Researcher: The target is the small subunit of acetolactate synthase from the Terrabacteria group, possibly just one domain of it: MMEKFVIAILVDNQPGVLTRISSMFTRRGFNIDSLTVGETEDPNLSRITIVTHGDDSVRKQIIKQCKKLYNVMEVKVMDEEQSVKRELALIKLRNRPETRQDILSAVDIFRSKIIDYSPNTLCVEITGETSKINAFIAAVQPIGILEMCRTGIVSLDRGCTYLNRNTRTTEDQKVE

The starting binder is a nanobody: EVQLVESGGGLVQAGGSLRLSCVASGITLAGDWVAWYRQPPGNERDWVATIANDKTLEADSVKGRFTVSRDNAKNTLYLQMNSLEPEDTATYYCWDFDEEIWGQGTLVTVSS

This is the structural model for those sequences.
Amino acid sequence: MMEKFVIAILVDNQPGVLTRISSMFTRRGFNIDSLTVGETEDPNLSRITIVTHGDDSVRKQIIKQCKKLYNVMEVKVMDEEQSVKRELALIKLRNRPETRQDILSAVDIFRSKIIDYSPNTLCVEITGETSKINAFIAAVQPIGILEMCRTGIVSLDRGCTYLNRNTRTTEDQKVE
Amino acid sequence: EVQLVESGGGLVQAGGSLRLSCVASGITLAGDWVAWYRQPPGNERDWVATIANDKTLEADSVKGRFTVSRDNAKNTLYLQMNSLEPEDTATYYCWDFDEEIWGQGTLVTVSS
């Protein structure tokens, strides 16, 4: 049975690392529903967050193959209930007098922000879990979405657990 | 322990009505930001309706047919579904945006 899951990959911030990961997914037919990448608190390390889907066999294979790649320090499947997940979307909407109040109501209800306003268009910033962002998109779809971009998901473990760049977890994850 | 428990689902003929309930425990729904979602068989969860304080918003596909409401004394969220269509067949879930939790769902089947 196909299930969605989130993978965090900690990598050396070197040329070609992202290409190697994406190429491995392509060569093996793995799905990429979403991919985000950014630097970490250590400027030598980047964190890649991939949303994918597959059965248990595919999930195990993805973990194994990621661990074999050059410059991959850590790979973890994020536990749905033991992690936080967030995404930011920017959504440009058609701004007409007859729908303006509907836009303002949706923005207010979903605790989002209008970050740009002009006579014919406006742009909304919304952050949160995917279900929240998708609900807002559905609410404003009839008004007219001119364009949209989404960051994709970033995710961290809840509590005191964190990824360790040297896999020496006992030293770096000690709880005081 | 925070829980959301949906009920009221069942089999209904097209054109019929159902009222779903979502009872919260471990949290108070008054003033909370809560919603109904539904998951048709083999599909992803779709947003249905949201209530935040005194304001509600419904998805275009159910507007005029479904009404979301809340009874703070009973700590319960409701979804009144009228003029049901076969396309409304789904498992219905409640969601609390602040607690970020789902209920277990209640199945609604609309036969033609």

Where does it sit?

Modeller: On a largely helical patch. The target's Ile109, Phe110, Ala135, Ala138 and Ala139 offer nonpolar surface, and Arg86, Asp108, Arg111, Glu129, Lys132 and Arg158 supply charges. The binder approaches with all three CDR loops and several framework residues, numbered sequentially along the chain rather than by an antibody scheme. All structures and binding effects here are computed, not measured.

Researcher: Take the binder mutation L57I in CDR2. Leu57 rests against the target's Ala106, Ile109 and Ala139. What happens?

Modeller: Predicted binding is essentially unchanged. Ile57 keeps those contacts and adds the target's Phe110, so this nonpolar patch seems to accept either isomer. The starting design remains the running best.

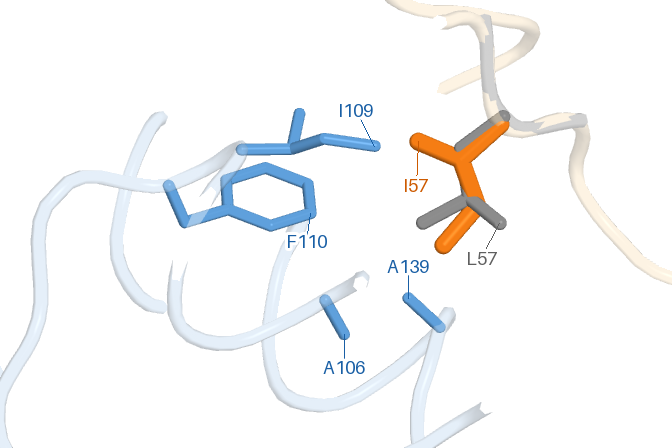
L57I beside the target's Ala106, Ile109, Phe110 and Ala139, with the old side chain gray, the new one orange and target residues blue. Here and below, any dashes link polar atoms that lie close in one sampled model; only those that persist from model to model count as bonds in the text.

Researcher: What about T50S, also in CDR2? Thr50 touches the target's Ile109.

Modeller: That mutant ranks far lower, and no reliable binding pose emerges. Serine keeps the hydroxyl but lacks the methyl group, which may be needed to fill the space against Ile109. Thr50 stays.

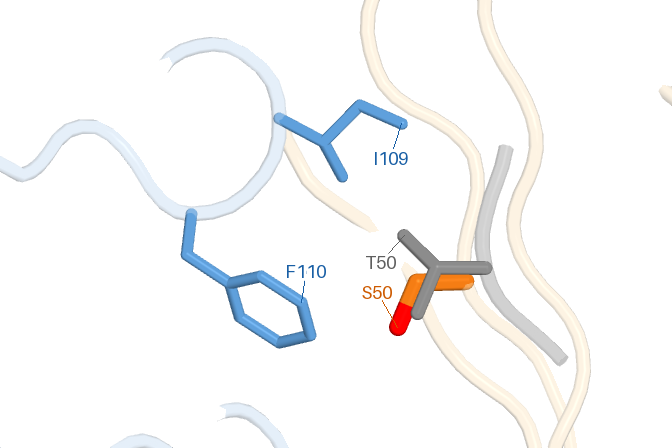
T50S with the target's Ile109 and Phe110.

Researcher: Lys55 in CDR2 forms a salt bridge with the target's Asp108 and lies against Ile109. How does K55Y do?

Modeller: It is predicted to weaken binding greatly and is set aside. The complex is too uncertain to read contacts from, but tyrosine cannot form the salt bridge, and its ring may fit poorly where a flexible chain lay.

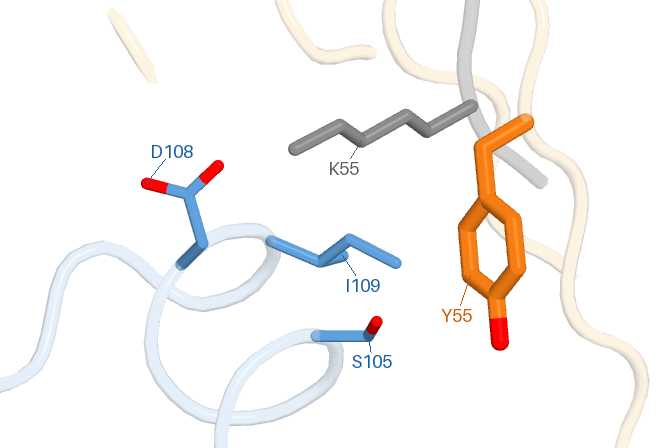
K55Y with the target's Ser105, Asp108 and Ile109.

Researcher: In CDR3, Phe97 leans on the target's Lys132. And F97Y?

Modeller: Predicted binding is improved, making this the running best. Tyr97 touches the same lysine, so the contacts don't explain the gain. Its hydroxyl may simply suit the polar surroundings.

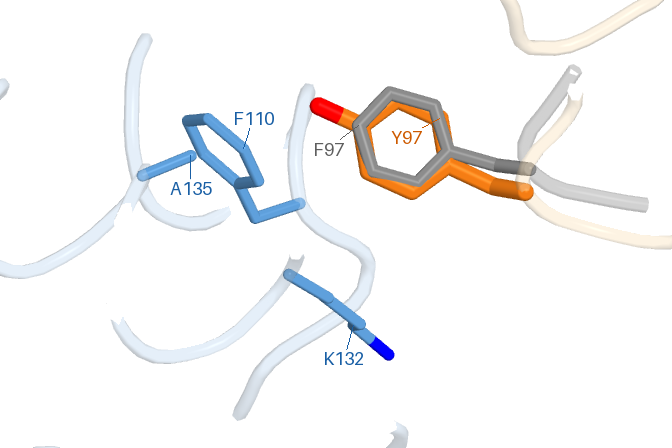
F97Y with the target's Phe110, Lys132 and Ala135.

Researcher: Now W33Q, L57N and Y97F together. Trp33 in CDR1 hydrogen-bonds to the backbone of the target's Ile109 and touches Ile109, Phe110, Arg111 and Lys132. Leu57 meets Ala106 and Ile109, and Tyr97 meets Lys132.

Modeller: The mutant ranks far lower, without a trustworthy pose, and is dropped. It puts two polar amides against largely nonpolar surface and undoes the gain at 97, but their shares of the loss cannot be separated.

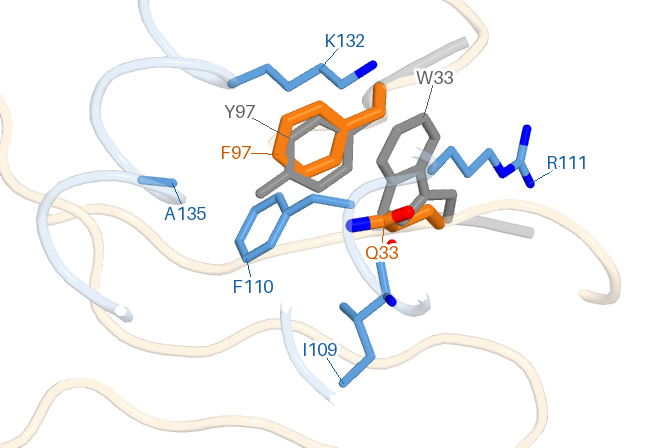
W33Q and Y97F laid onto the earlier design's pose, with the target's Ile109, Phe110, Arg111, Lys132 and Ala135.

Researcher: What if that same Trp33, with its hydrogen bond and broad contact, undergoes W33M alone?

Modeller: That is predicted to boost binding, and it joins Tyr97 in the running best. Met33 gives up the target's Ile109, hydrogen bond included, but keeps Phe110, Arg111 and Lys132. Meanwhile the binder's Gly31 gains a backbone hydrogen bond to Arg111, Thr50 reaches Phe110, and Ala52 meets Ile109. A slimmer, flexible side chain probably lets its neighbors settle closer.

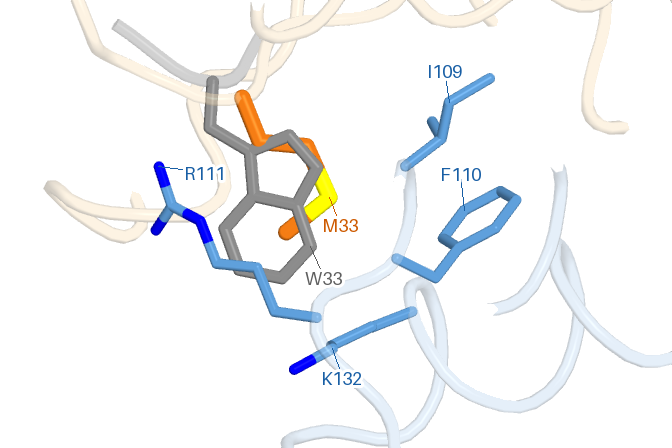
W33M with the target's Ile109, Phe110, Arg111 and Lys132.

Researcher: Thr56 in CDR2 only grazes the target's Ile109. Does T56S matter?

Modeller: Predicted binding is about the same, so Thr56 is kept. Serine makes the same faint contact, suggesting that the methyl group does little here.

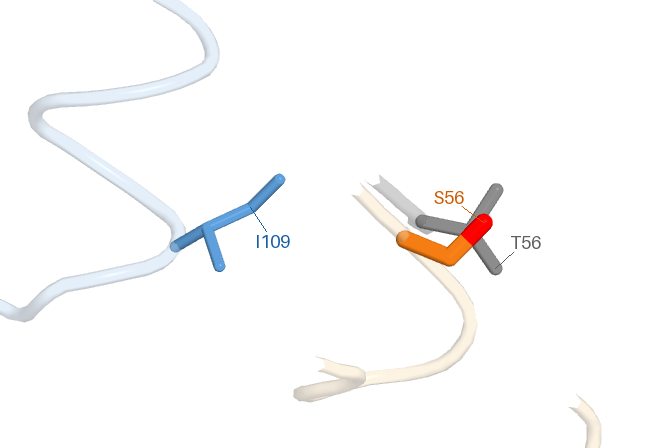
T56S with the target's Ile109.

Researcher: Asp32 in CDR1 just brushes the target's Arg111. What does D32P do?

Modeller: It is predicted to diminish binding and is not adopted. Pro32 has no lasting target contact, and the binder's Gly31 loses its backbone hydrogen bond to Arg111. Proline's ring restricts the backbone and may bend the loop out of position.

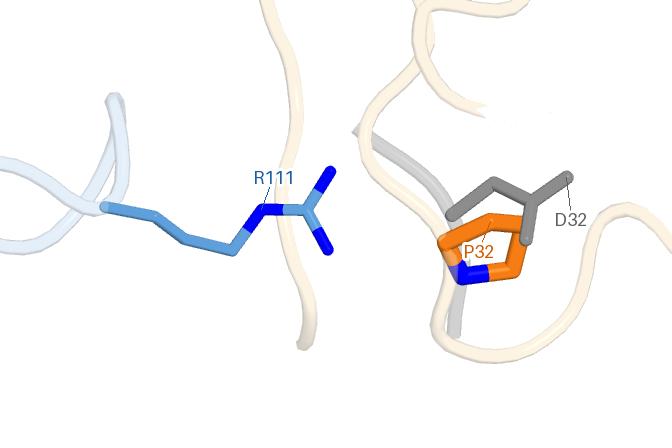
D32P with the target's Arg111.

Researcher: And D32Q, replacing that same lightly touching aspartate?

Modeller: It ranks about level with the running best, which stands. Gln32 also skims the target's Arg111. The negative charge appears dispensable, which supports a backbone explanation for proline's result.

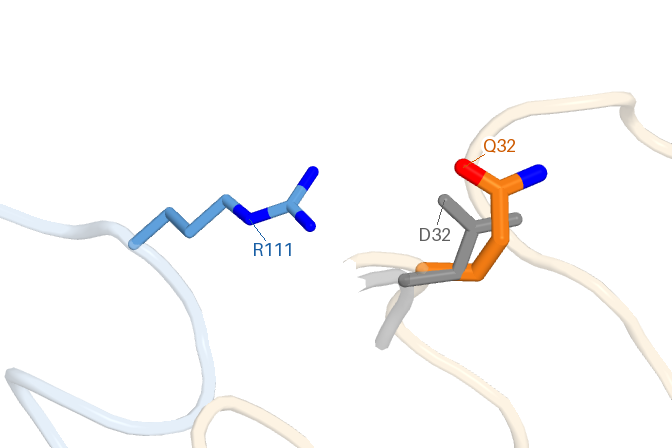
D32Q with the target's Arg111.

Researcher: Thr50 now contacts both Ile109 and Phe110 on the target. How does T50W fare?

Modeller: Predicted binding is sharply reduced, with no dependable pose, so threonine remains. The large indole probably cannot fit between the partners. Since serine also ranks far lower, the space looks narrowly defined.

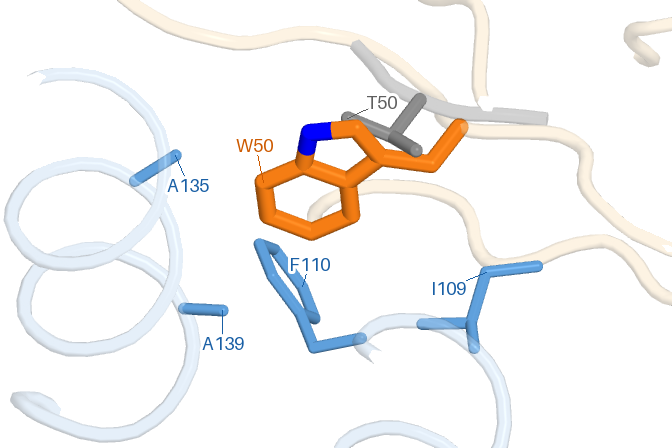
T50W with the target's Ile109, Phe110, Ala135 and Ala139.

Researcher: K55G removes the side chain that pairs with the target's Asp108 and lies along Ile109. What follows?

Modeller: The mutant ranks lower, and Lys55 is retained. The salt bridge is gone, Gly55 hardly reaches Ile109, and the binder's Ala52 loses its contact there too. Lysine likely contributes both its charged tip and its nonpolar stem, a combination neither glycine nor tyrosine offers.

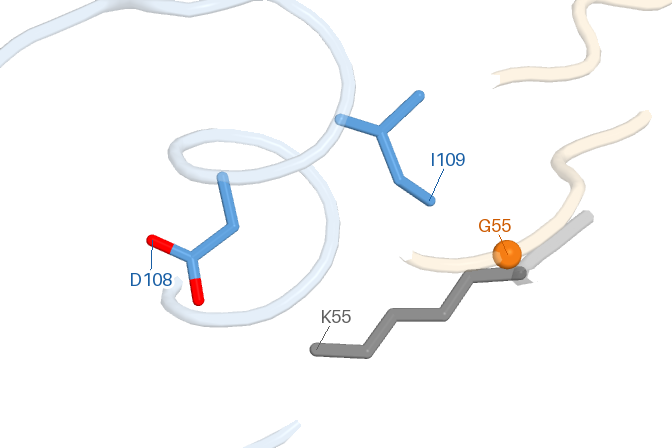
K55G with the target's Asp108 and Ile109.

Researcher: Consider K55R, L57W and Y97R. Lys55 has those same partners, Leu57 now touches the target's Ala106 and Ala139, and Tyr97 rests on Lys132.

Modeller: Together they are predicted to weaken binding severely, leaving no credible pose, and none is kept. Trp57 could crowd the helices, and Arg97 could repel the target's Lys132. This mutant cannot tell us whether arginine alone would serve at 55.

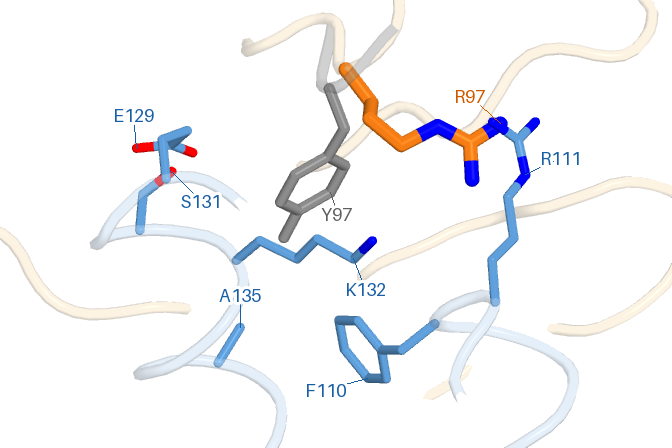
Y97R laid onto the earlier design's pose, with the target's Phe110, Arg111, Glu129, Ser131, Lys132 and Ala135.

Researcher: Met33 lies against the target's Phe110, Arg111 and Lys132. What about M33L?

Modeller: Predicted binding is reduced, so methionine stays. Leu33 touches Ile109 and Phe110 but misses Arg111 and Lys132, and the binder's Tyr37 no longer nestles against the target's Ser131. Methionine may combine the reach that branched leucine lacks with less bulk than tryptophan.

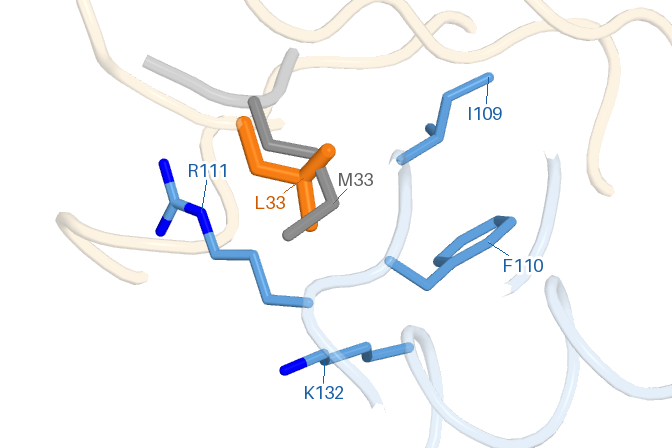
M33L with the target's Ile109, Phe110, Arg111 and Lys132.

Researcher: Trp95 in CDR3 sits against the target's Glu129 and hydrogen-bonds to Ser131. What does W95R bring?

Modeller: Predicted binding is roughly unchanged, and the running best keeps Trp95. Arg95 forms a salt bridge with Glu129 and retains the hydrogen bond, while the binder's Tyr97 gains contact with Ser131. However, its Tyr37 loses packing against Ser131, and Leu57 loses the target's Ala139. The gains and losses seem to cancel.

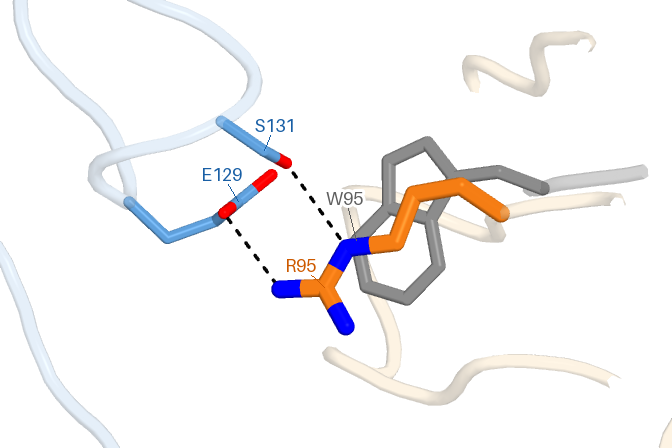
W95R with the target's Glu129 and Ser131.

Researcher: Back at Thr50, beside the target's Ile109 and Phe110, how does T50L compare?

Modeller: It ranks far lower and is discarded. Leu50 still touches both, but three other binder residues lose contacts: Met33 with Arg111, the framework's Trp47 with Phe110, and Ala52 with Ile109. The larger side chain probably props the surfaces apart. With serine apparently too small and tryptophan too big, threonine looks the closest fit.

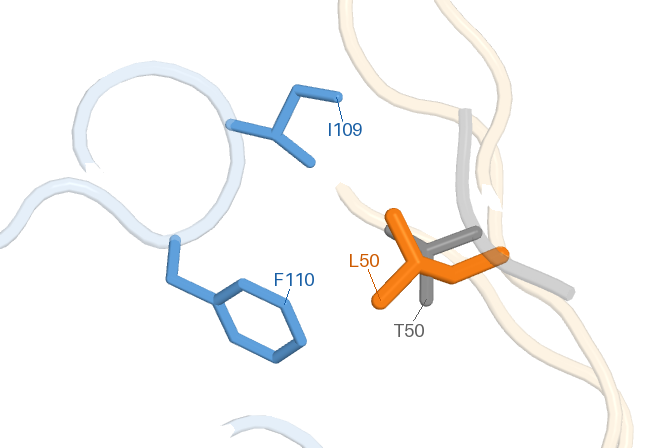
T50L with the target's Ile109 and Phe110.

Researcher: Take D32Y, T56N and W95F. Asp32 and Thr56 lightly touch the target's Arg111 and Ile109 respectively, while Trp95 engages Glu129 and Ser131.

Modeller: The combination is predicted to diminish binding greatly and is not carried forward. Tyr32 and Asn56 remain marginal contacts, Phe95 scarcely reaches either partner, and the binder's Leu57 loses the target's Ala139. Phenylalanine lacks the hydrogen-bond donor that tryptophan and arginine share, making it a suspect, though no mutant isolates it.

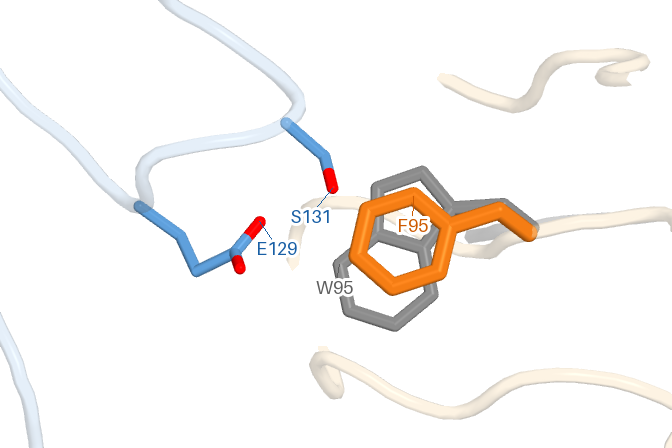
W95F with the target's Glu129 and Ser131.

Researcher: Gly31 in CDR1 makes a backbone hydrogen bond to the target's Arg111. What is the effect of G31R?

Modeller: Predicted binding holds about steady, and Gly31 stays. Arg31 keeps that bond and adds no contact, so the backbone appears to do the work here.

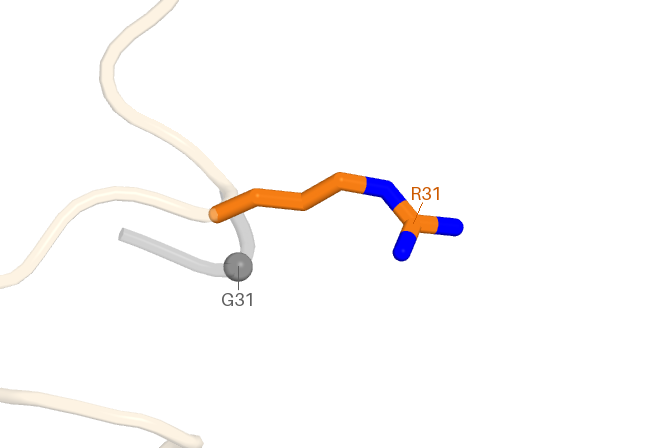
G31R, with no target residue close enough to be drawn.

Researcher: What about V34L, A52N and L57V? Val34 in CDR1 has no consistent target contact, Ala52 in CDR2 touches the target's Ile109, and Leu57 touches Ala106 and Ala139.

Modeller: They are predicted to strengthen binding, and this mutant becomes the running best. Asn52 stays against Ile109 and adds a hydrogen bond to its backbone, as Trp33 once had. Val57 shifts onto Ile109 and Phe110, while Leu34 remains off the interface. A closer grip around Ile109 is a plausible reason, but no single mutation can take the credit.

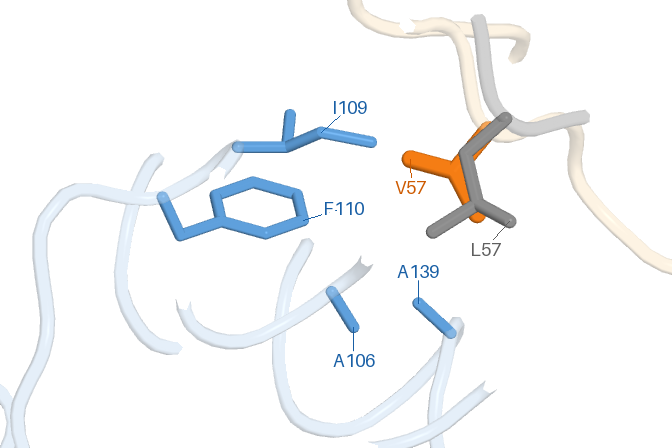
L57V with the target's Ala106, Ile109, Phe110 and Ala139.

Researcher: Which design is best overall?

Modeller: That one, carrying W33M, V34L, A52N, L57V and F97Y. It ranks far higher than the start, and its interface is predicted with confidence. Its sequence is: EVQLVESGGGLVQAGGSLRLSCVASGITLAGDMLAWYRQPPGNERDWVATINNDKTVEADSVKGRFTVSRDNAKNTLYLQMNSLEPEDTATYYCWDYDEEIWGQGTLVTVSS

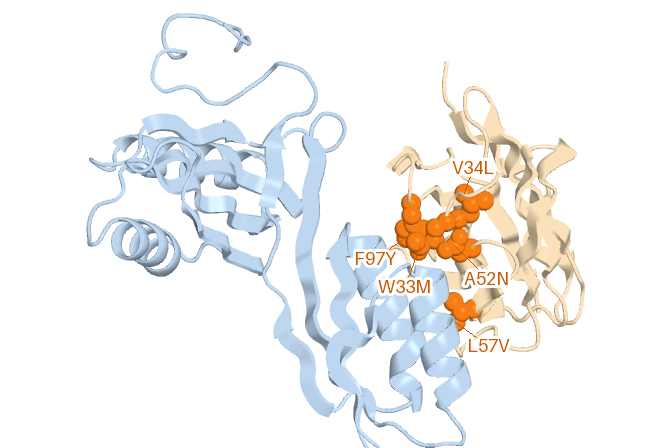
The whole final complex, with the target pale blue, the binder pale orange and side chains that differ from the start as orange spheres.

Researcher: So what does this target want from a binder?

Modeller: The predictions favor a close fit around the target's Ile109 and Phe110. On the binder, that means threonine at 50, flexible methionine at 33 and a modest aliphatic side chain at 57. Asn52 adds a hydrogen bond to the target backbone, though its separate value is unknown.

Around that center, they favor Lys55 opposite the target's Asp108, tyrosine at 97 against Lys132, and a long hydrogen-bond donor at 95, tryptophan or arginine, facing Glu129 and Ser131. The binder's Asp98 pairs with the target's Arg111, and Glu100 with Arg86 and Arg158. In the framework, Trp47 covers the target's Ala135, Ala138 and Ala139, Tyr37 bonds to the Ser131 backbone, and Asp60 meets Pro142. Those five binder positions are never varied, so their preferences remain open.

Binder positions 31, 32 and 56 show some tolerance. The predictions argue against proline at 32, leucine at 33, losing the positive side chain at 55 and, above all, shrinking or enlarging Thr50.